Side-chain replacements in a nanobody against a nucleotidyltransferase family protein

The target was a nucleotidyltransferase family protein from Anaerovibrio lipolyticus.

Target sequence: MNEYFIKLKNFTLDFWQDSDVRIYLFGSWARGEARQSSDVDIAIESKSGVYIDSALEYKVNEFREALDNSDIIYIVDVVYMGMAAECLRSSIHQEGILWKS

Starting nanobody, numbered sequentially along the chain: QVQLVETGGGLVQAGGSLRLSCVASGGISSIFFVGWFRQAPGKERDFVAGISISSGRAYYQDSVKGRFTISRDNAKNTVYLQMNSLKPEDTAVYYCKASARRSSGTYGTSDVWGRGTLVTVSS

Predicted complex (target, then binder):
């Protein structure tokens, strides 16, 4: 894992450190198929079982803004699992790499 | 250091309107997102509305959509919450929160809260 990708992972874990969520890496980076220009796919899942939580939805949007206003070099696509289609949720649970439990 | 001051709270009859202001000072160039939260007696602090400082995109809790409008005036370092069609259920202490980039680190954000302003909506 290169230093720029490690920086993104650490940024993500620090941002969410006090939140009751699971975090998955998915997509090409999780499959080992990414190039340096590939978007990074990150999914955020509530551990509380609340499907749509306005406070969590707000924090996910804050995270997107934080990434956009950082020195992270990747384009990051953030998926909020509470709003995701069932097929995408299942794919992430099956193929995703757990960054935070 | 970023500091936030809320103004505009008060007593209003149901159906009325109030405009809250959140004025930021200090290291304001690092602020990228501002939100309004509220805490009713015996309840947890809950999200109301937020705005991206860079894009101007606004976000609302479902219960306030169509009644409340968040806006910004970057020249005055001020974020407003226009609250229309107020209901007794909107009674709470309203807090402004600013999310700012950390200048020395690349991890996370710094959050700053105002001290709150009381809004009371009488029936």
């Amino acid at each position: 894992m290169n230093e720029y990708f490690i920086k993104l992972k650490n940024f993500t874990l620090d941002f969410w450190q006090d939140s009751d969520v699971r975090i998955y890496l998915f997509g090409s980076w999780a499959r080992g198929e990414a190039r340096q220009s590939s978007d990074v796919d990150i999914a955020i899942e509530s551990k509380s079982g609340v499907y749509i939580d306005s406070a969590l939805e707000y924090k996910v949007n804050e995270f997107r803004e934080a990434l956009d206003n950082s020195d992270i070099i990747y384009i990051v696509d953030v998926v909020y699992m509470g709003m995701a289609a069932e097929c995408l949720r299942s794919s992430i649970h099956q193929e995703g790499i757990l960054w935070k439990s | 250091q970023v500091q936030l001051v809320e103004t505009g709270g008060g007593l209003v009859q149901a159906g009325g309107s109030l405009r809250l202001s959140c004025v930021a000072s200090g290291g304001i160039s690092s602020i990228f997102f501002v939100g309004w939260f509220r805490q009713a007696p015996g309840k947890e602090r809950d999200f109301v509305a937020g705005i991206s400082i860079s894009s101007g995109r606004a976000y609302y809790q479902d219960s306030v959509k169509g009644r409340f409008t968040i806006s910004r005036d970057n020249a005055k370092n001020t974020v407003y919450l226009q609250m229309n069609s107020l209901k007794p259920e909107d009674t709470a202490v309203y807090y402004c929160k600013a999310s700012a980039r950390r200048s020395s680190g690349t991890y996370g954000t710094s959050d700053v809260w105002g001290r709150g302003t009381l809004v009371t909506v009488s029936s």

All structures and binding outcomes here were computed rather than measured.

1. F32→W + S99→D + D111→R decreased predicted affinity relative to the starting nanobody. Originally, F32 in CDR1 lay against the target's helical residues E62, E65, A66 and N69. In CDR3, S99 hydrogen-bonded to target E62, and D111 placed a like charge near it. The mutant could not be placed reliably, so its contacts were unknown. An aspartate at 99 may have repelled E62, but no single replacement could be blamed. The starting design remained the running best.

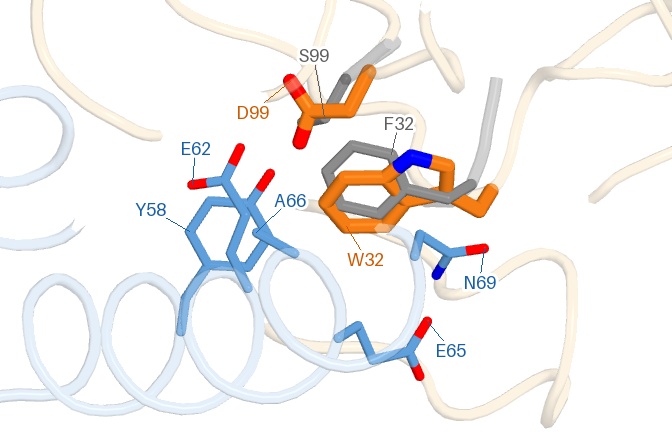
F32→W and S99→D near target Y58, E62, E65, A66 and N69, with old side chains in gray, new ones in orange and target residues in blue. In every panel, a dashed line is a polar contact in that particular model; the text follows the consensus of the predictions, so the two can differ.

2. F33→T was expected to enhance affinity. This CDR1 phenylalanine had touched target Y58, E62 and E65, whereas threonine kept only the glutamates. Target Y58 changed partners, leaving binder F37 and K97, meeting Y59 and hydrogen-bonding to the V34 backbone, while binder F47 reached target A55. Removing a bulky ring probably let the target helix settle more comfortably. T33 was carried forward.

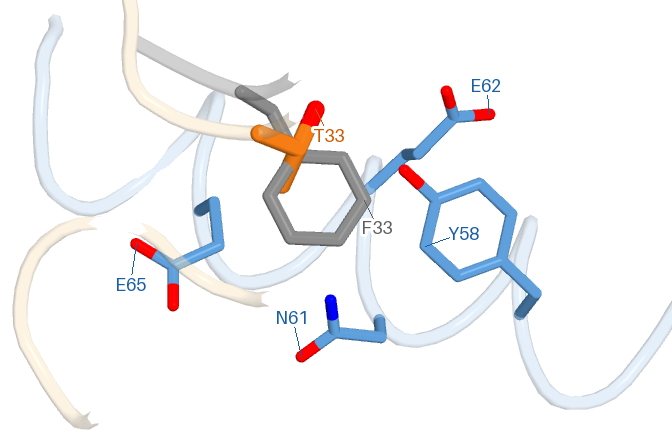
F33→T beside target Y58, N61, E62 and E65.

3. With F32→R + S54→G + Y59→H, predicted affinity decreased sharply. In the running best, F32 covered target E65, A66 and N69, while binder S54 only grazed E65. Y59 in CDR2 rested on target E57, Y58 and N61 and hydrogen-bonded to N61. No dependable binding arrangement emerged for the mutant. Changing two well-packed aromatic residues was a plausible cause, although the three effects could not be separated.

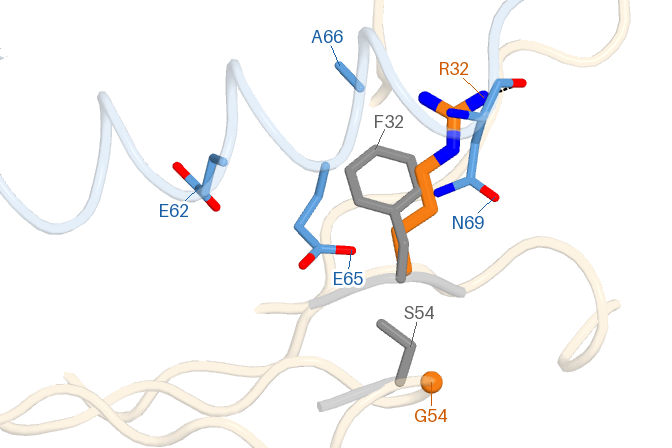
F32→R and S54→G with target E62, E65, A66 and N69.

4. Y59→D on its own was expected to reduce affinity greatly. The short aspartate only brushed target Y58 and N61, giving up the tyrosine's packing and hydrogen bond. The nanobody shifted, and target S54 lost its hydrogen bonds to binder D62 and the Y60 backbone. The ring apparently helped seat this side of the interface, and a negative charge near target E57 may have added to the cost. Y59 stayed.

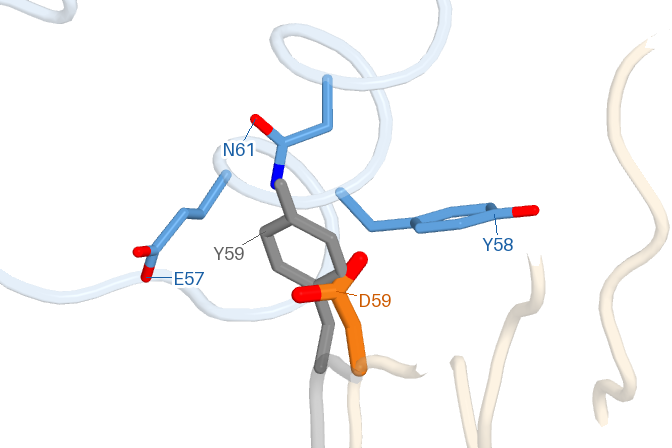
Y59→D next to target E57, Y58 and N61.

5. Predicted affinity decreased for S99→R + T106→F + Y107→F, all in CDR3. Arginine lay against target F15 and E62 in place of serine's hydrogen bond to E62. F106 lacked threonine's contacts with target K7 and D71, and the ring at 107 moved from target N10 and F11 to S70 and D71. Binder T33 gained a hydrogen bond to E62, but Y59 lost its bond to N61 and binder D111 came close to the like-charged E62. The rearrangement seemed to cost more than it returned, and none of the replacements was kept.

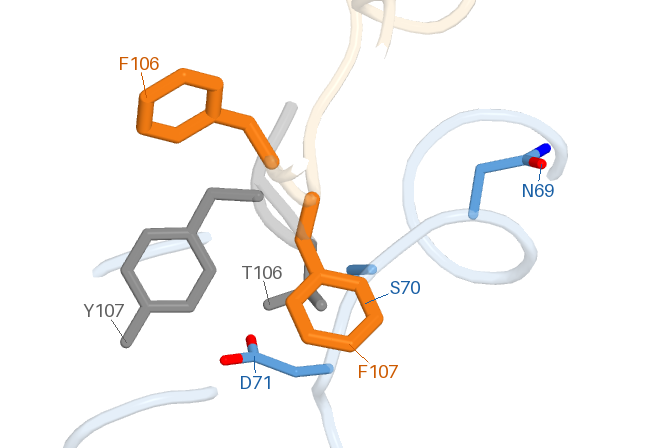
Y107→F and T106→F near target N69, S70 and D71, with the old binder overlaid on the new pose.

6. F32→M + Y59→H + S99→G brought a large decrease in predicted affinity. The mutant removed the ring lying on target E65, A66 and N69, the tyrosine bonded to target N61 and the hydroxyl bonded to target E62. Its position on the target was too uncertain to read new contacts. Poorer packing and a more flexible CDR3 were both possible explanations, and the running best was unchanged.

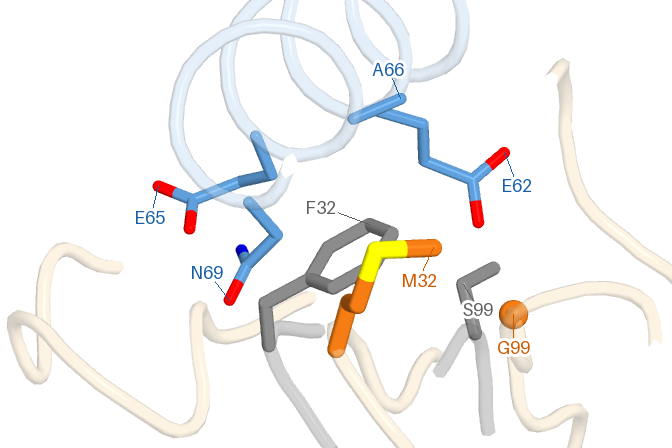
F32→M and S99→G alongside target E62, E65, A66 and N69.

7. R57→Y left predicted affinity about the same. The CDR2 arginine had formed a salt bridge with target E57, and tyrosine found no lasting partner. That bridge apparently contributed little, as often happens when water competes for both charges. R57 was retained.

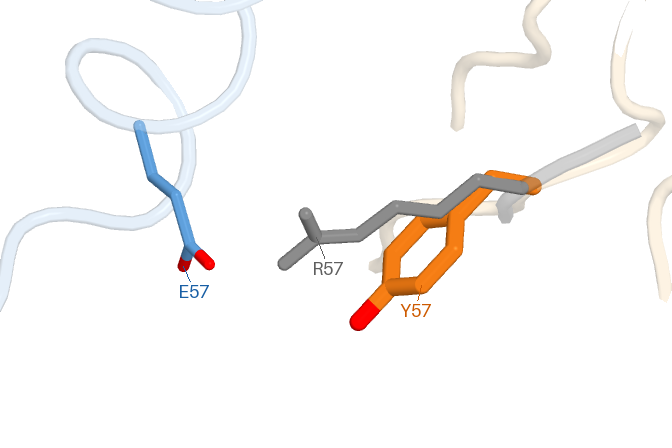
Binder R57→Y beside target E57.

8. T106→L was expected to make little difference to affinity. Threonine had touched target K7 and D71, while leucine made no persistent contact. Nearby, binder Y107 picked up target D14 and T109 picked up target F15, so the loop may have compensated by settling differently. The replacement was not adopted.

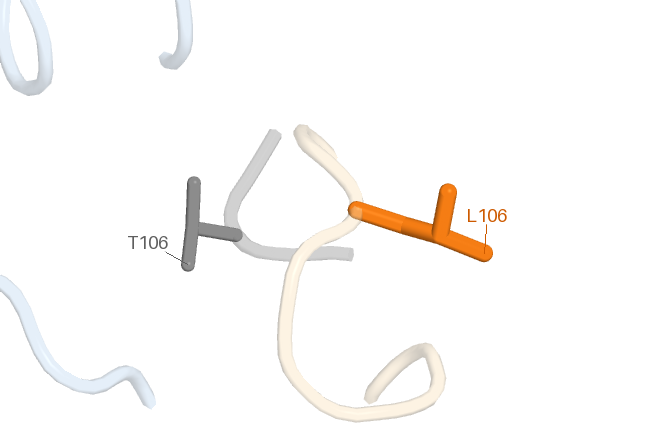
T106→L with the old binder overlaid on the new pose and no target residue near enough to draw.

9. After K97→R, predicted affinity decreased steeply. Both side chains formed a salt bridge from the base of CDR3 to target E62. Binder T33 gained a hydrogen bond to E62, binder D62 lost one to target S54, and T109 moved from target A66 to F15. These exchanges did not explain so large a loss. Perhaps the broader guanidinium group fitted poorly where lysine's compact tip sat, so that keeping the charge was not enough. K97 stayed.

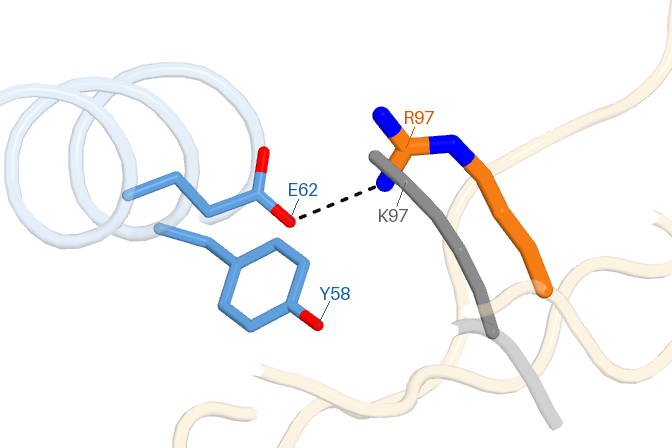
K97→R with target Y58 and E62.

10. T109→I increased predicted affinity. Threonine at this CDR3 position had touched only target A66, while isoleucine extended to N69 and S70 as well. Binder Y107 also gained a backbone-to-backbone hydrogen bond with target D71. The added nonpolar surface near the end of the helix seemed to outweigh the loss of T33's packing and S99's hydrogen bond at target E62. I109 joined T33 in the running best.

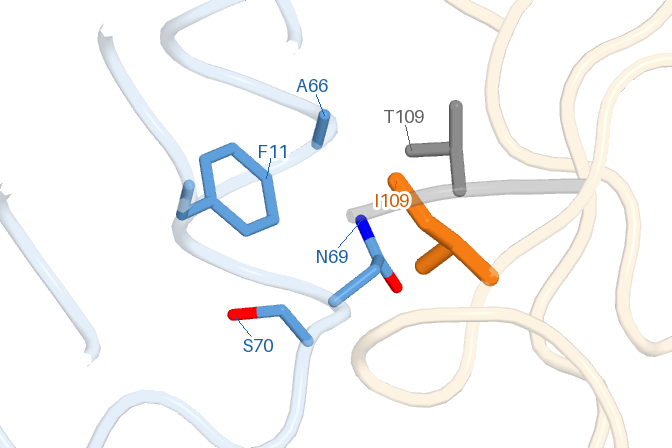
T109→I among target F11, A66, N69 and S70, with the old binder superimposed on the new pose.

11. G50→V was expected to reduce affinity severely. This CDR2 glycine had been just within reach of target Y58, and the valine mutant gave no trustworthy placement. Glycine's value probably lay in the room it left for the target's ring, which a branched side chain would crowd. G50 was kept.

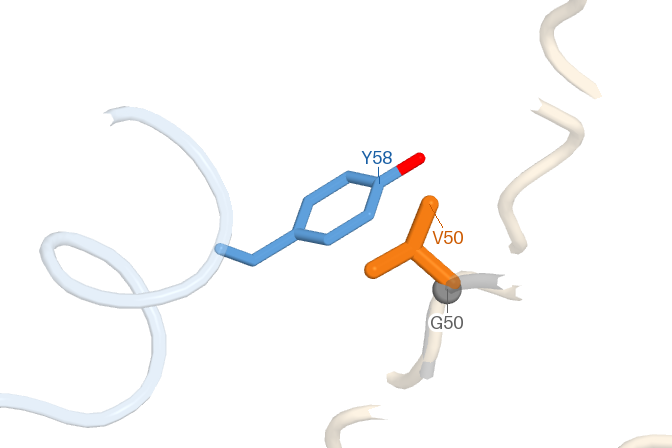
G50→V near target Y58, with the mutant laid onto the earlier design's pose.

12. F32→H caused a large decrease in predicted affinity. Phenylalanine had spanned target E65, A66 and N69, but histidine touched only N69, to which it hydrogen-bonded. Binder I109 also lost target N69 and S70, and Y107 lost its backbone bond to target D71. Hydrogen bonds gained from binder G35 to target Y58 and from S99 to target E62 did not rescue the mutant. The patch appeared to favor a broad nonpolar ring over a smaller polar one, and F32 remained.

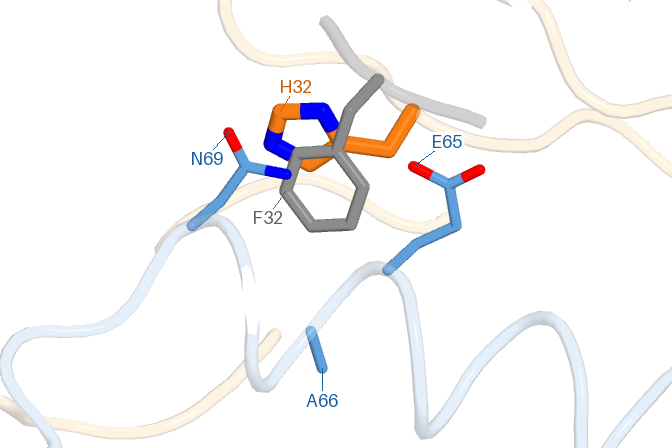
F32→H against target E65, A66 and N69.

13. With I109→L, predicted affinity decreased greatly. Leucine held on to target A66 but not N69 or S70, and the backbone bond between binder Y107 and target D71 disappeared. Contacts with target Y58 and E62 were gained, much as in the previous mutant. Since the two side chains are isomers, shape was the likely issue: branching next to the backbone, shared by isoleucine and threonine, may suit this loop. The running best kept I109.

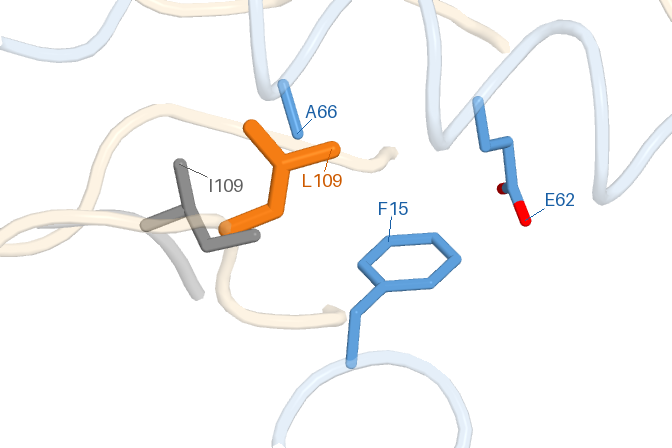
I109→L near target F15, E62 and A66, with the old binder overlaid on the new pose.

14. S99→L was expected to enhance affinity. By this stage serine made only a glancing contact with target E62, so there was little to lose. Leucine stretched across target E62, E65 and A66, presumably covering the alanine and the nonpolar stems of the glutamates. Binder T33 gained packing against target Y58 and E62 and a hydrogen bond to E62. Some contacts lapsed, including binder F32 with A66 and R101 with N69, but L99 was carried forward.

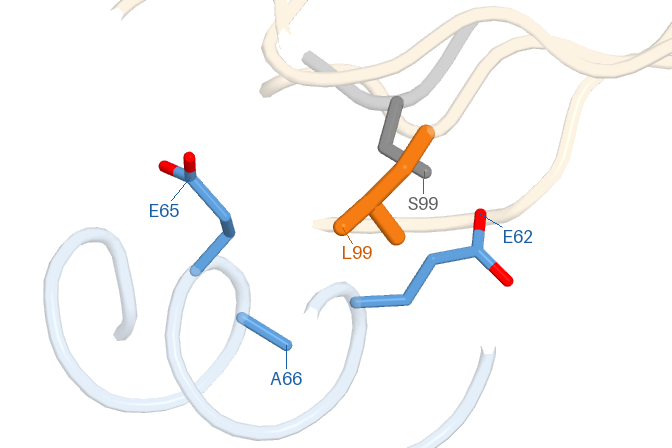
S99→L beside target E62, E65 and A66.

15. Predicted affinity was essentially unchanged by R102→S. Although this CDR3 arginine had paired with target D14 in the starting design, it had no stable partner in the running best, and neither did serine. That was consistent with the neutral result, and R102 stayed.

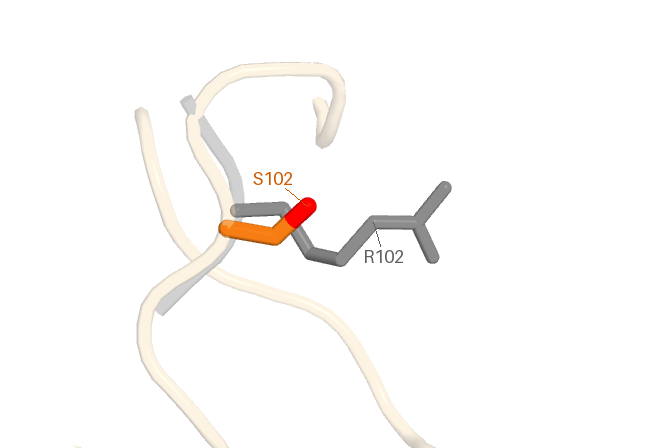
R102→S, with no target residue close enough to be shown.

16. I53→W + A100→V + I109→T increased predicted affinity. Positions 53 in CDR2 and 100 in CDR3 had no sustained target contact before or after. I109 had by now been resting on target F11 and A66, whereas T109 lay against F11 and F15 and made a backbone hydrogen bond to target D14. Binder F32 regained target A66, F37 regained target Y58, and Y59 hydrogen-bonded to target E65, while Y58 lost its contacts with binder T33, V34 and G35. The replacements at 53 and 100 might have reshaped the loops, allowing threonine to work where isoleucine had earlier done better, but none of the three could be credited alone. All were kept.

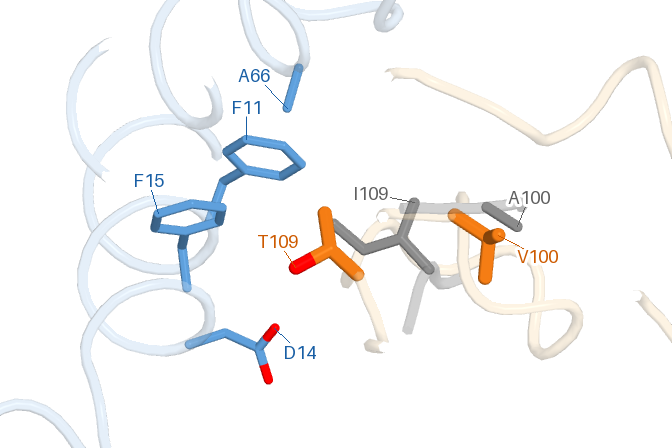
I109→T and A100→V near target F11, D14, F15 and A66, with the old binder superimposed on the new pose.

The best design overall carried F33→T + I53→W + S99→L + A100→V, with position 109 back at its original threonine. Its predicted affinity was far higher than that of the starting nanobody, and its interface was modelled with confidence.

Final sequence: QVQLVETGGGLVQAGGSLRLSCVASGGISSIFTVGWFRQAPGKERDFVAGISWSSGRAYYQDSVKGRFTISRDNAKNTVYLQMNSLKPEDTAVYYCKALVRRSSGTYGTSDVWGRGTLVTVSS

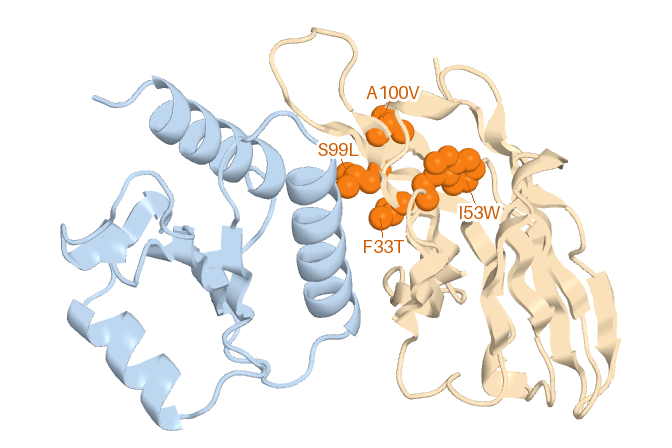
The whole final complex, with the target in pale blue, the binder in pale orange and side chains that differ from the start as orange spheres.

For this target, the predictions favor a binder that follows the helical face from S54 to N69. Around target Y58, that means aromatic side chains at binder F37, F47 and Y59, with space left by G50 and a small residue such as threonine at 33. Target E62 is best served by a mixture of chemistry: a salt bridge from K97, a hydrogen bond from T33 and nonpolar cover from L99. Farther along, binder S52 and Y59 offer hydroxyls to target E65, and F32 supplies a nonpolar ring for A66 and N69.

The favored CDR3 also reaches the target's neighboring helix, with T109 on F11 and F15, R102 paired with D14, and Y107 between K7 and the loop residue D71. Position 109 appears to prefer threonine or isoleucine, depending on the surrounding sequence, while 57, 102 and 106 each tolerated the one replacement tested alone. The predictions argue against histidine at 32, valine at 50, aspartate at 59, arginine at 97 and leucine at 109. Even where charge or hydrophobicity is conserved, they favor preserving the shape that fits.